User: The target is a PqqD family protein from Streptomyces: MRVLPGRGVTATVLENGELLLSKAGGDTYKFAPHTAALWIALRQHDGDPAEAANALAELWNAECVLIRAELEMWVDELRAAELCRVEG

The starting antibody Fv, numbered sequentially along each chain, is: VH: EVQLVESGGGLVQPGGSLRLSCAASGFTFSNYPMHWVRQAPGKGLEWVAYINTYDGSTSYADSVKGRFTISADTSKNTAYLQMNSLRAEDTAVYYCARSMPIPGGDNHKGFTNLLAYWGQGTLVTVSS VL: DIQMTQSPSSLSASVGDRVTITCRASQSISSFLAWYQQKPGKAPKLLIYSASSLKSGVPSRFSGSRSGTDFTLTISSLQPEDFATYYCQQKEDLPLTFGQGTKVEIK

Modelled complex:
Amino acid sequence: MRVLPGRGVTATVLENGELLLSKAGGDTYKFAPHTAALWIALRQHDGDPAEAANALAELWNAECVLIRAELEMWVDELRAAELCRVEG
Amino acid sequence: EVQLVESGGGLVQPGGSLRLSCAASGFTFSNYPMHWVRQAPGKGLEWVAYINTYDGSTSYADSVKGRFTISADTSKNTAYLQMNSLRAEDTAVYYCARSMPIPGGDNHKGFTNLLAYWGQGTLVTVSS
Amino acid sequence: DIQMTQSPSSLSASVGDRVTITCRASQSISSFLAWYQQKPGKAPKLLIYSASSLKSGVPSRFSGSRSGTDFTLTISSLQPEDFATYYCQQKEDLPLTFGQGTKVEIK
Repeated sequence: MRVLPGRGVTATVLENGELLLSKAGGDTYKFAPHTAALWIALRQHDGDPAEAANALAELWNAECVLIRAELEMWVDELRAAELCRVEG
Repeated sequence: EVQLVESGGGLVQPGGSLRLSCAASGFTFSNYPMHWVRQAPGKGLEWVAYINTYDGSTSYADSVKGRFTISADTSKNTAYLQMNSLRAEDTAVYYCARSMPIPGGDNHKGFTNLLAYWGQGTLVTVSS
Repeated sequence: DIQMTQSPSSLSASVGDRVTITCRASQSISSFLAWYQQKPGKAPKLLIYSASSLKSGVPSRFSGSRSGTDFTLTISSLQPEDFATYYCQQKEDLPLTFGQGTKVEIK
């Protein structure tokens, strides 16, 4: 399973750590730094949610199963908004 | 484990005041918006208030604007609902709920409004 | 404000029946709709988010679908533990609004 940016979606990490996801010809969505870290971890781990959740759990000293569940729900919402796509 | 525990409910006369607390644990409090939702006896669910714990912005249902104030103390991992000028129609079980991760600004695009975790509720009764 | 019209307000069904509950939004909410189950004396429990995504641990007999502004919760084979009130909720924008609820009673 590999989570990728949606087609025509531009991702920008701002200096304050916020994430902007912009659809071509469409809306722009802004996410706080904690949420931006979910996206960044996916990018750093080839879109693999399991690897991203493991990395975030270690970084945040948190339970991986909880992080994984939240990451998956967030990915599902991004997919519903066409901000990401899933391969595999 | 995510836990939300409401407290502060009780019997109060019309025109009175009450402060509800929602003690949170199992997550980094400042990363998740908090909501209050109420349910009058035998009735449906009504959203009451929202606080973005990242930037402090708030929103209220029209039925409570000017009377209720939502706040948060990140050092105590606790959200509050200050209820003033209480009316009989405010009688309800009050739930706090945690949504998904905070967007860095505008949250009306649907990403922070999923009420994934709920407390067990605290009863507020407004009666003479 | 976005209004959610939920139907029916109540229903009775036998164990094993297929049950369908519908919600209509007064305007487009994309797929930003959640379904909750509430048993007497308990807090609501999230079942479905993003119109059709099943929350972890929720039985596969529950499903959700969307057609435009019409949303459907389906229980494919009703079980005794499914006796509850069900609510839809739009999460597109504030104020958050819920359907009026559907009470499901087991015959």

Reply: All structures and changes in binding described here come from computation, not measurement.

User: What does VH P103→Y do? This CDR-H3 proline rests against target F31.

Reply: Predicted affinity stays about level, so the starting design remains the incumbent. The tyrosine touches target K30 as well as F31, and VL F32 settles against target A81, but the extra contact brings no evident benefit.

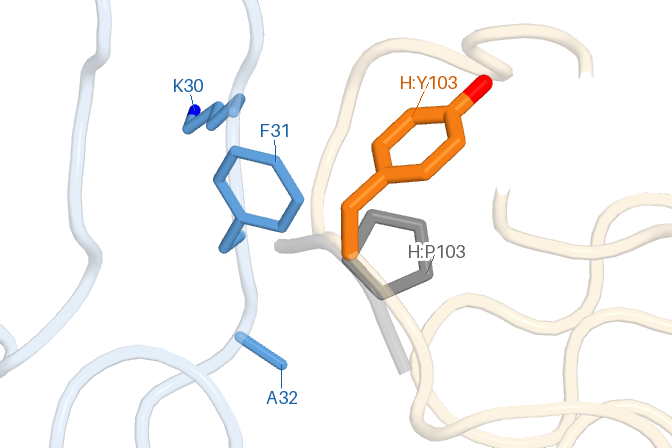
VH P103→Y by target K30, F31 and A32, with the old side chain gray, the new one orange and target residues blue. Dashes in these pictures mark polar contacts in a single prediction; the discussion ignores those that don't recur across predictions.

User: And VH P103→L, at the same spot against target F31?

Reply: This mutant scores below the incumbent. Leucine contacts target E18, K30, F31 and A32, and the loop gains backbone hydrogen bonds to target T28 and K30. However, VH N31 loses its hydrogen bond to target H34, and VH Y54 leaves target A32 and P33. Gains in one loop seem to come at its neighbors' expense.

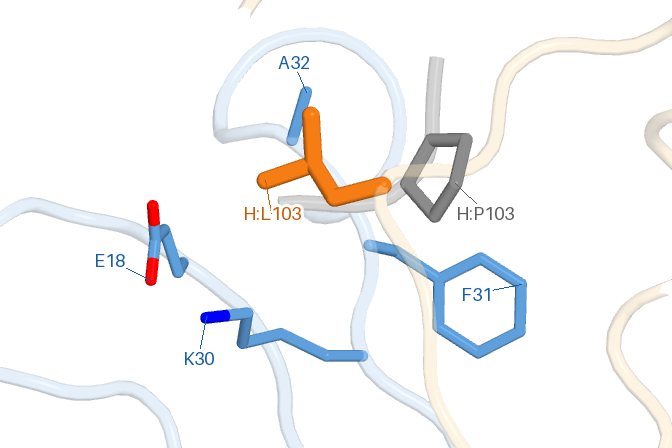
VH P103→L with target E18, K30, F31 and A32.

User: VL F32, in CDR-L1, only grazes target A81. What about F32→L?

Reply: The edit is predicted to diminish binding. Leucine lies against target A80, while VH Y54 loses its hydrogen bond to target E18. The aromatic ring may help position the antibody as a whole.

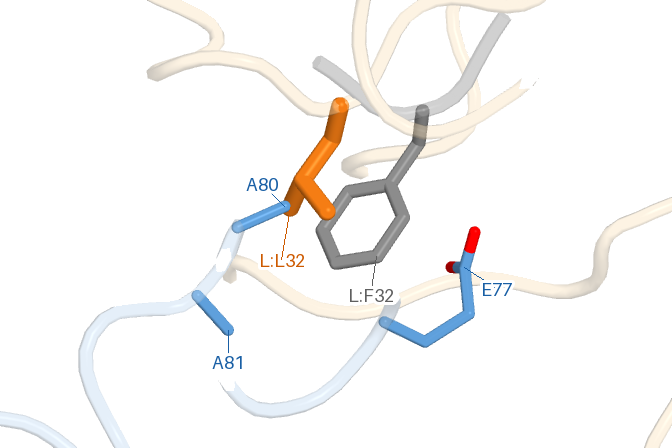
VL F32→L with target E77, A80 and A81.

User: Suppose VH Y54→F comes with VL S50→Y. The CDR-H2 tyrosine hydrogen-bonds to target E18 and covers A32 and P33; the CDR-L2 serine brushes target D76, E77 and A80.

Reply: Predicted affinity falls steeply, and no reliable pose emerges. Losing the tyrosine hydroxyl or crowding the serine's site could be responsible, but the two edits cannot be separated.

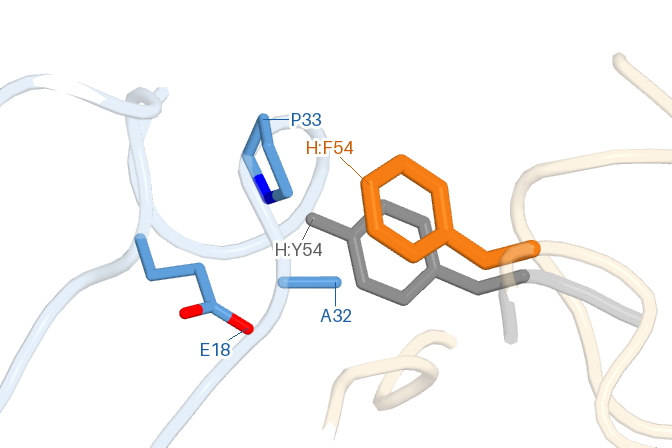
VH Y54→F with target E18, A32 and P33.

User: VH F111, in CDR-H3, nestles among target Y29, F31, E77, L78, A81 and L83. How does F111→W fare?

Reply: The predicted effect is negative. Tryptophan keeps those partners and reaches target W74, but VH Y54's bond to target E18 and VH P101's contact with target T35 disappear. The larger ring probably fits this mostly hydrophobic pocket only by shifting the surrounding loops.

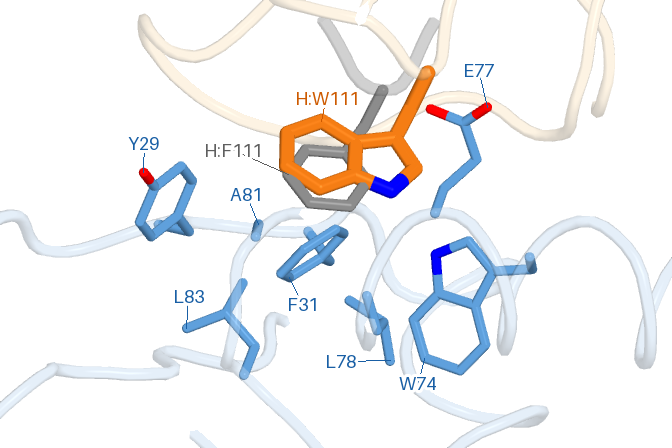
VH F111→W with target Y29, F31, W74, E77, L78, A81 and L83.

User: What about VH Y117→R? This tyrosine at the end of CDR-H3 lightly touches target L66 and E70.

Reply: It is expected to hurt. Arginine finds no lasting target contact, even with an acidic residue nearby. An aromatic ring may support the base of the loop better than a flexible, charged chain.

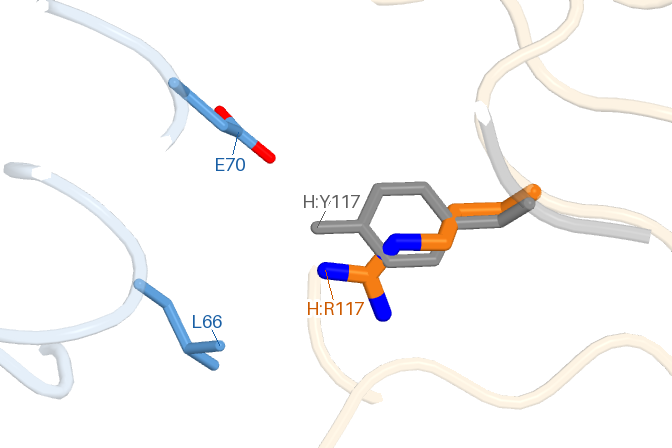
VH Y117→R with target L66 and E70.

User: And VH Y117→W, in place of that same light contact?

Reply: This mutant scores about even with the incumbent, which stays. Tryptophan just skims target E70, consistent with a peripheral position that accepts either aromatic ring.

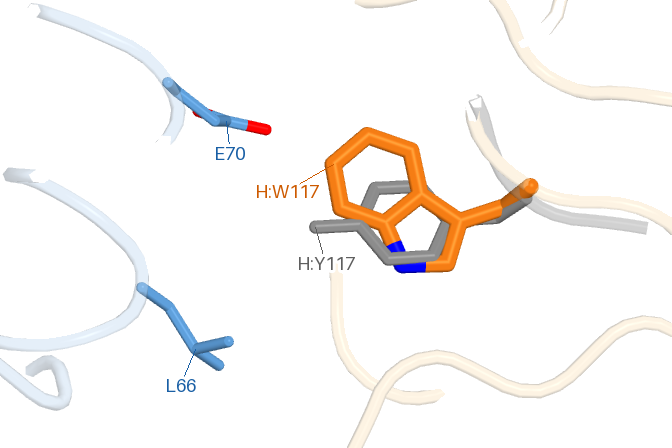
VH Y117→W with target L66 and E70.

User: VH L114, in CDR-H3, makes glancing contact with target M73 and E77. What does L114→R do?

Reply: Predicted affinity falls. Arginine leans on both residues and forms a salt bridge with target E77, while VH M100 loses contact with target W74. Since VL K91 already pairs with that glutamate, another charge may not repay the cost of shedding its water.

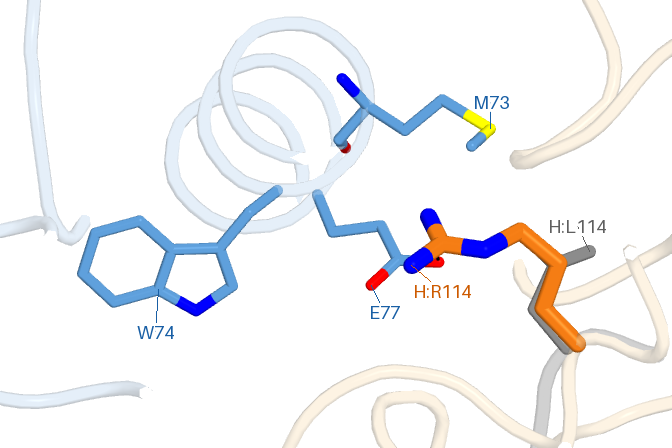
VH L114→R with target M73, W74 and E77.

User: Take VH F111→Y with VL Y49→F. The phenylalanine fills the pocket by target Y29, F31 and L78; the framework tyrosine lies on target M73 and D76, hydrogen-bonding to the latter.

Reply: The pair scores far below the incumbent, with no dependable model of the complex. A hydroxyl may be unwelcome in the hydrophobic pocket, and the bond to target D76 is no longer possible, but neither edit can be blamed individually.

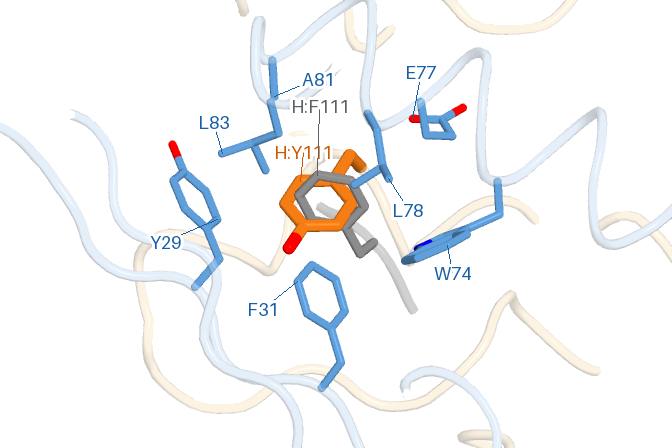
VH F111→Y with target Y29, F31, W74, E77, L78, A81 and L83.

User: What about VL Y49→L alone, at that site on target M73 and D76?

Reply: The predicted effect is roughly neutral, and the edit is not kept. Leucine retains both contacts without the hydrogen bond, while VH I102 stops packing against target A32. Covering this part of the helix seems to matter more than bonding to it.

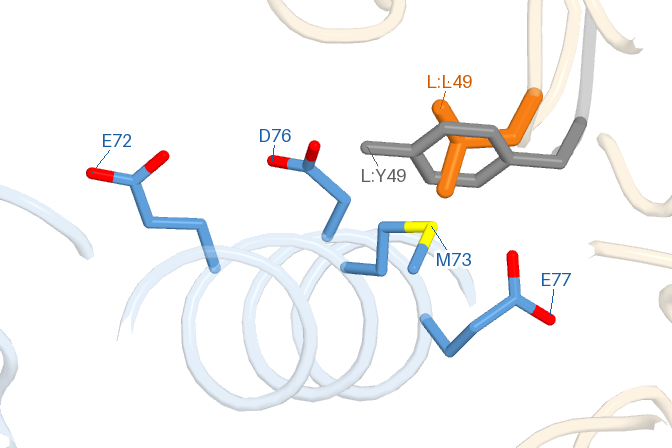
VL Y49→L with target E72, M73, D76 and E77.

User: VH Y32, in CDR-H1, sits against target E70 and hydrogen-bonds to it. How does Y32→F do?

Reply: Predicted binding hardly changes, so the incumbent stands. Phenylalanine only brushes target H34 and E70. The hydroxyl appears dispensable, perhaps because VH R98 also engages that glutamate.

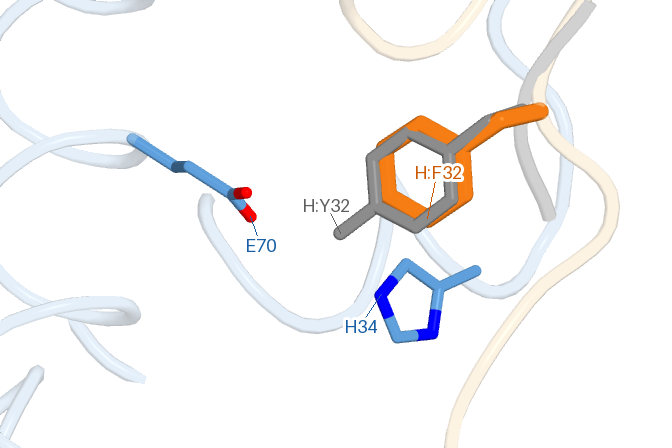
VH Y32→F with target H34 and E70.

User: Consider VH F111→L with VL S53→Y. The phenylalanine occupies the pocket by target Y29, F31 and L78, and the CDR-L2 serine scarcely reaches target D76.

Reply: Together they are predicted to boost binding, and this mutant becomes the incumbent. Leucine keeps target Y29, F31, E77 and L78 but gives up A81 and L83. The new tyrosine lies against target D76, and VL F32 closes on target A81. An easier pocket fit, wider helix coverage or both could explain the gain.

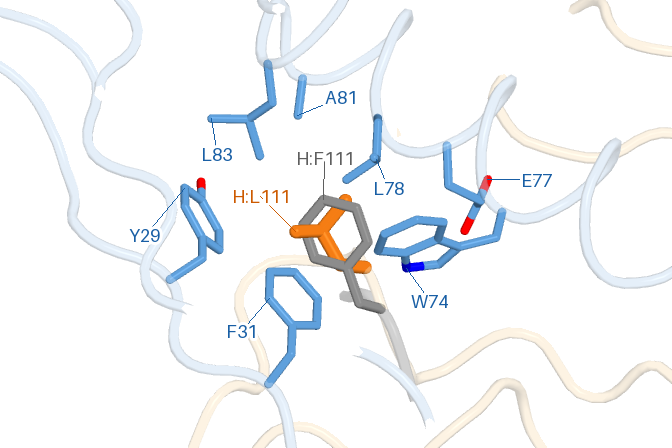
VH F111→L with target Y29, F31, W74, E77, L78, A81 and L83.

User: On that background, what does VH Y54→K do? The tyrosine bonds to target E18 and rests on A32 and P33.

Reply: It is expected to hurt. Lysine makes no persistent contact, even with target E18, and VL F32 slips off target A81. A flexible, charged chain is probably a poor substitute for a ring over this small nonpolar patch.

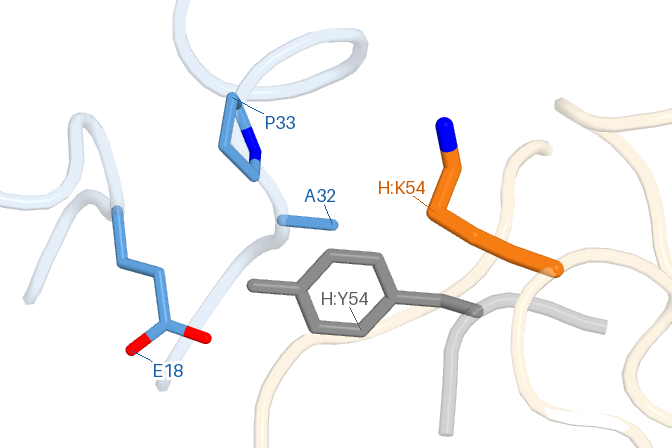
VH Y54→K with target E18, A32 and P33.

User: VH G104, in CDR-H3, forms a backbone hydrogen bond with target K30. What about G104→Y?

Reply: It scores about the same as the incumbent and is set aside. Tyrosine preserves that bond, adds one to target E18 and lies along K30, F31 and A32. VH P103 gains target Y29, but VH L111 loses target F31, which may cancel the gains.

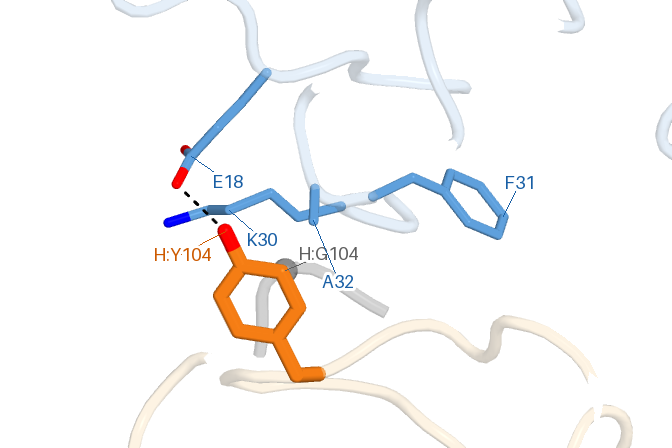
VH G104→Y with target E18, K30, F31 and A32, the old binder laid onto the new pose.

User: How do VH Y54→V and VL Y49→V fare together? The first tyrosine contacts target E18, A32 and P33, and the second target M73 and D76.

Reply: The predicted effect is strongly negative, and the pose is uncertain. Valine may be too short to cover these surfaces, though each edit's share is unknown.

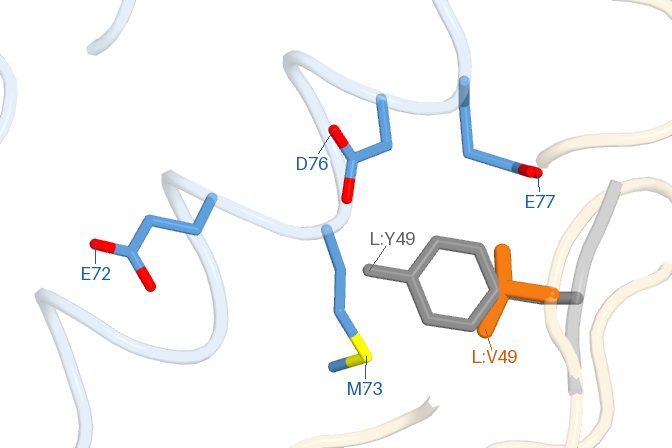
VL Y49→V with target E72, M73, D76 and E77, the mutant laid onto the earlier design's pose.

User: VH I102, in CDR-H3, touches target A32, and its backbone hydrogen-bonds to target A32 and T35. What does I102→G do?

Reply: Predicted affinity rises, making this the new incumbent. Glycine retains only the bond to target T35, so the contacts do not explain the gain. Greater backbone freedom may relieve strain between the flanking prolines.

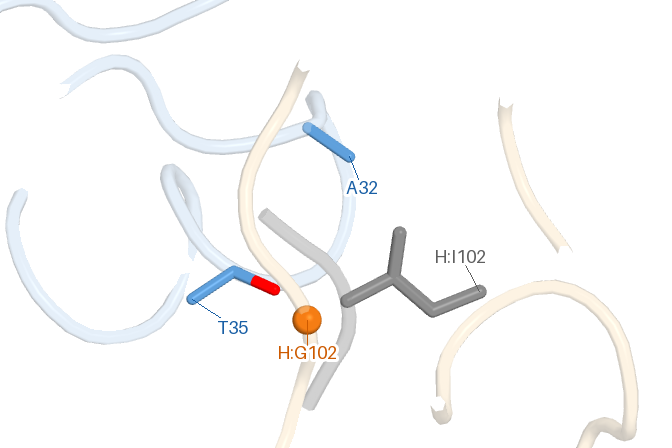
VH I102→G with target A32 and T35.

User: And VH G110→T? This CDR-H3 glycine is only just in reach of target E77.

Reply: The mutant scores below the incumbent. Threonine's contact with target E77 is equally faint, leaving no visible cause. The loop may need a backbone shape here that a branched residue resists.

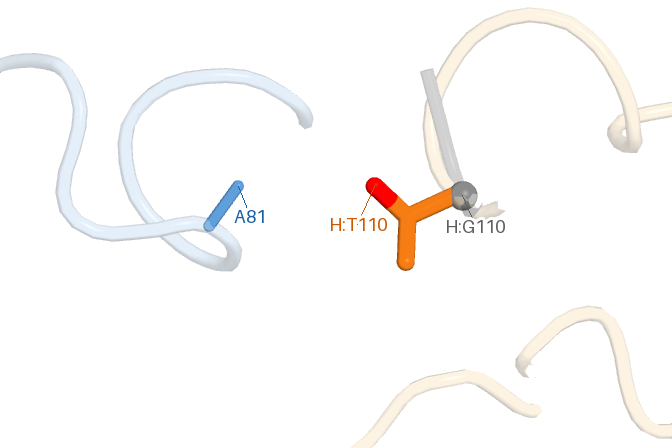
VH G110→T with target A81.

User: VH P33, in CDR-H1, has no consistent contact with the target. What about P33→A?

Reply: The edit is expected to help, and it is carried forward. Alanine also stays clear of the target, and VH M100 loses contact with target M73. Any benefit is presumably indirect, perhaps through loop shape.

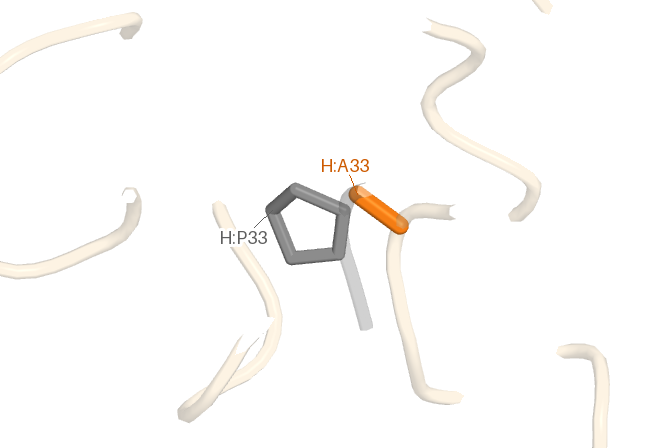
VH P33→A, with no target residue close enough to be drawn.

User: Which design comes out best, and what does this target want?

Reply: The best combines VH P33→A, VH I102→G, VH F111→L and VL S53→Y, and it scores far above the start with a confidently modelled interface: VH: EVQLVESGGGLVQPGGSLRLSCAASGFTFSNYAMHWVRQAPGKGLEWVAYINTYDGSTSYADSVKGRFTISADTSKNTAYLQMNSLRAEDTAVYYCARSMPGPGGDNHKGLTNLLAYWGQGTLVTVSS VL: DIQMTQSPSSLSASVGDRVTITCRASQSISSFLAWYQQKPGKAPKLLIYSASYLKSGVPSRFSGSRSGTDFTLTISSLQPEDFATYYCQQKEDLPLTFGQGTKVEIK

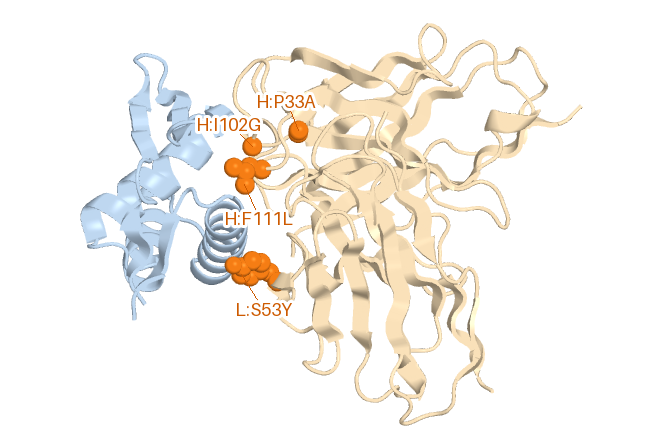
The final complex, with the target pale blue, the binder pale orange and side chains that differ from the start as orange spheres.

The predictions favor a moderately sized hydrophobic side chain at VH 111, among target Y29, F31, E77 and L78, and a tyrosine at VH 54 over target A32 and P33. Along the target's acidic helix, they favor salt bridges from VH R98 to E70 and from VL K91 to E77, although neither binder residue is varied. Tyrosine or leucine suits VL 49, against target M73 and D76. VL Y53 extends that cover, but its benefit is predicted only together with VH L111.

In the final model, VH N31 and Y32 meet target H34, VH M100 meets target E70, VH N107 bonds to the backbone of target K30, and VH L114 and VL S50 engage target E77. The hydroxyl of VH Y32 appears optional.

The predictions also favor glycine at VH 102 and 110, alanine at VH 33, and aromatic rings at VH 117 and VL 32. They disfavor tryptophan at VH 111, leucine at VH 103, and new positive charges at VH 54, 114 or 117, despite the nearby glutamates. Added contacts tend not to improve predicted binding when they displace existing ones.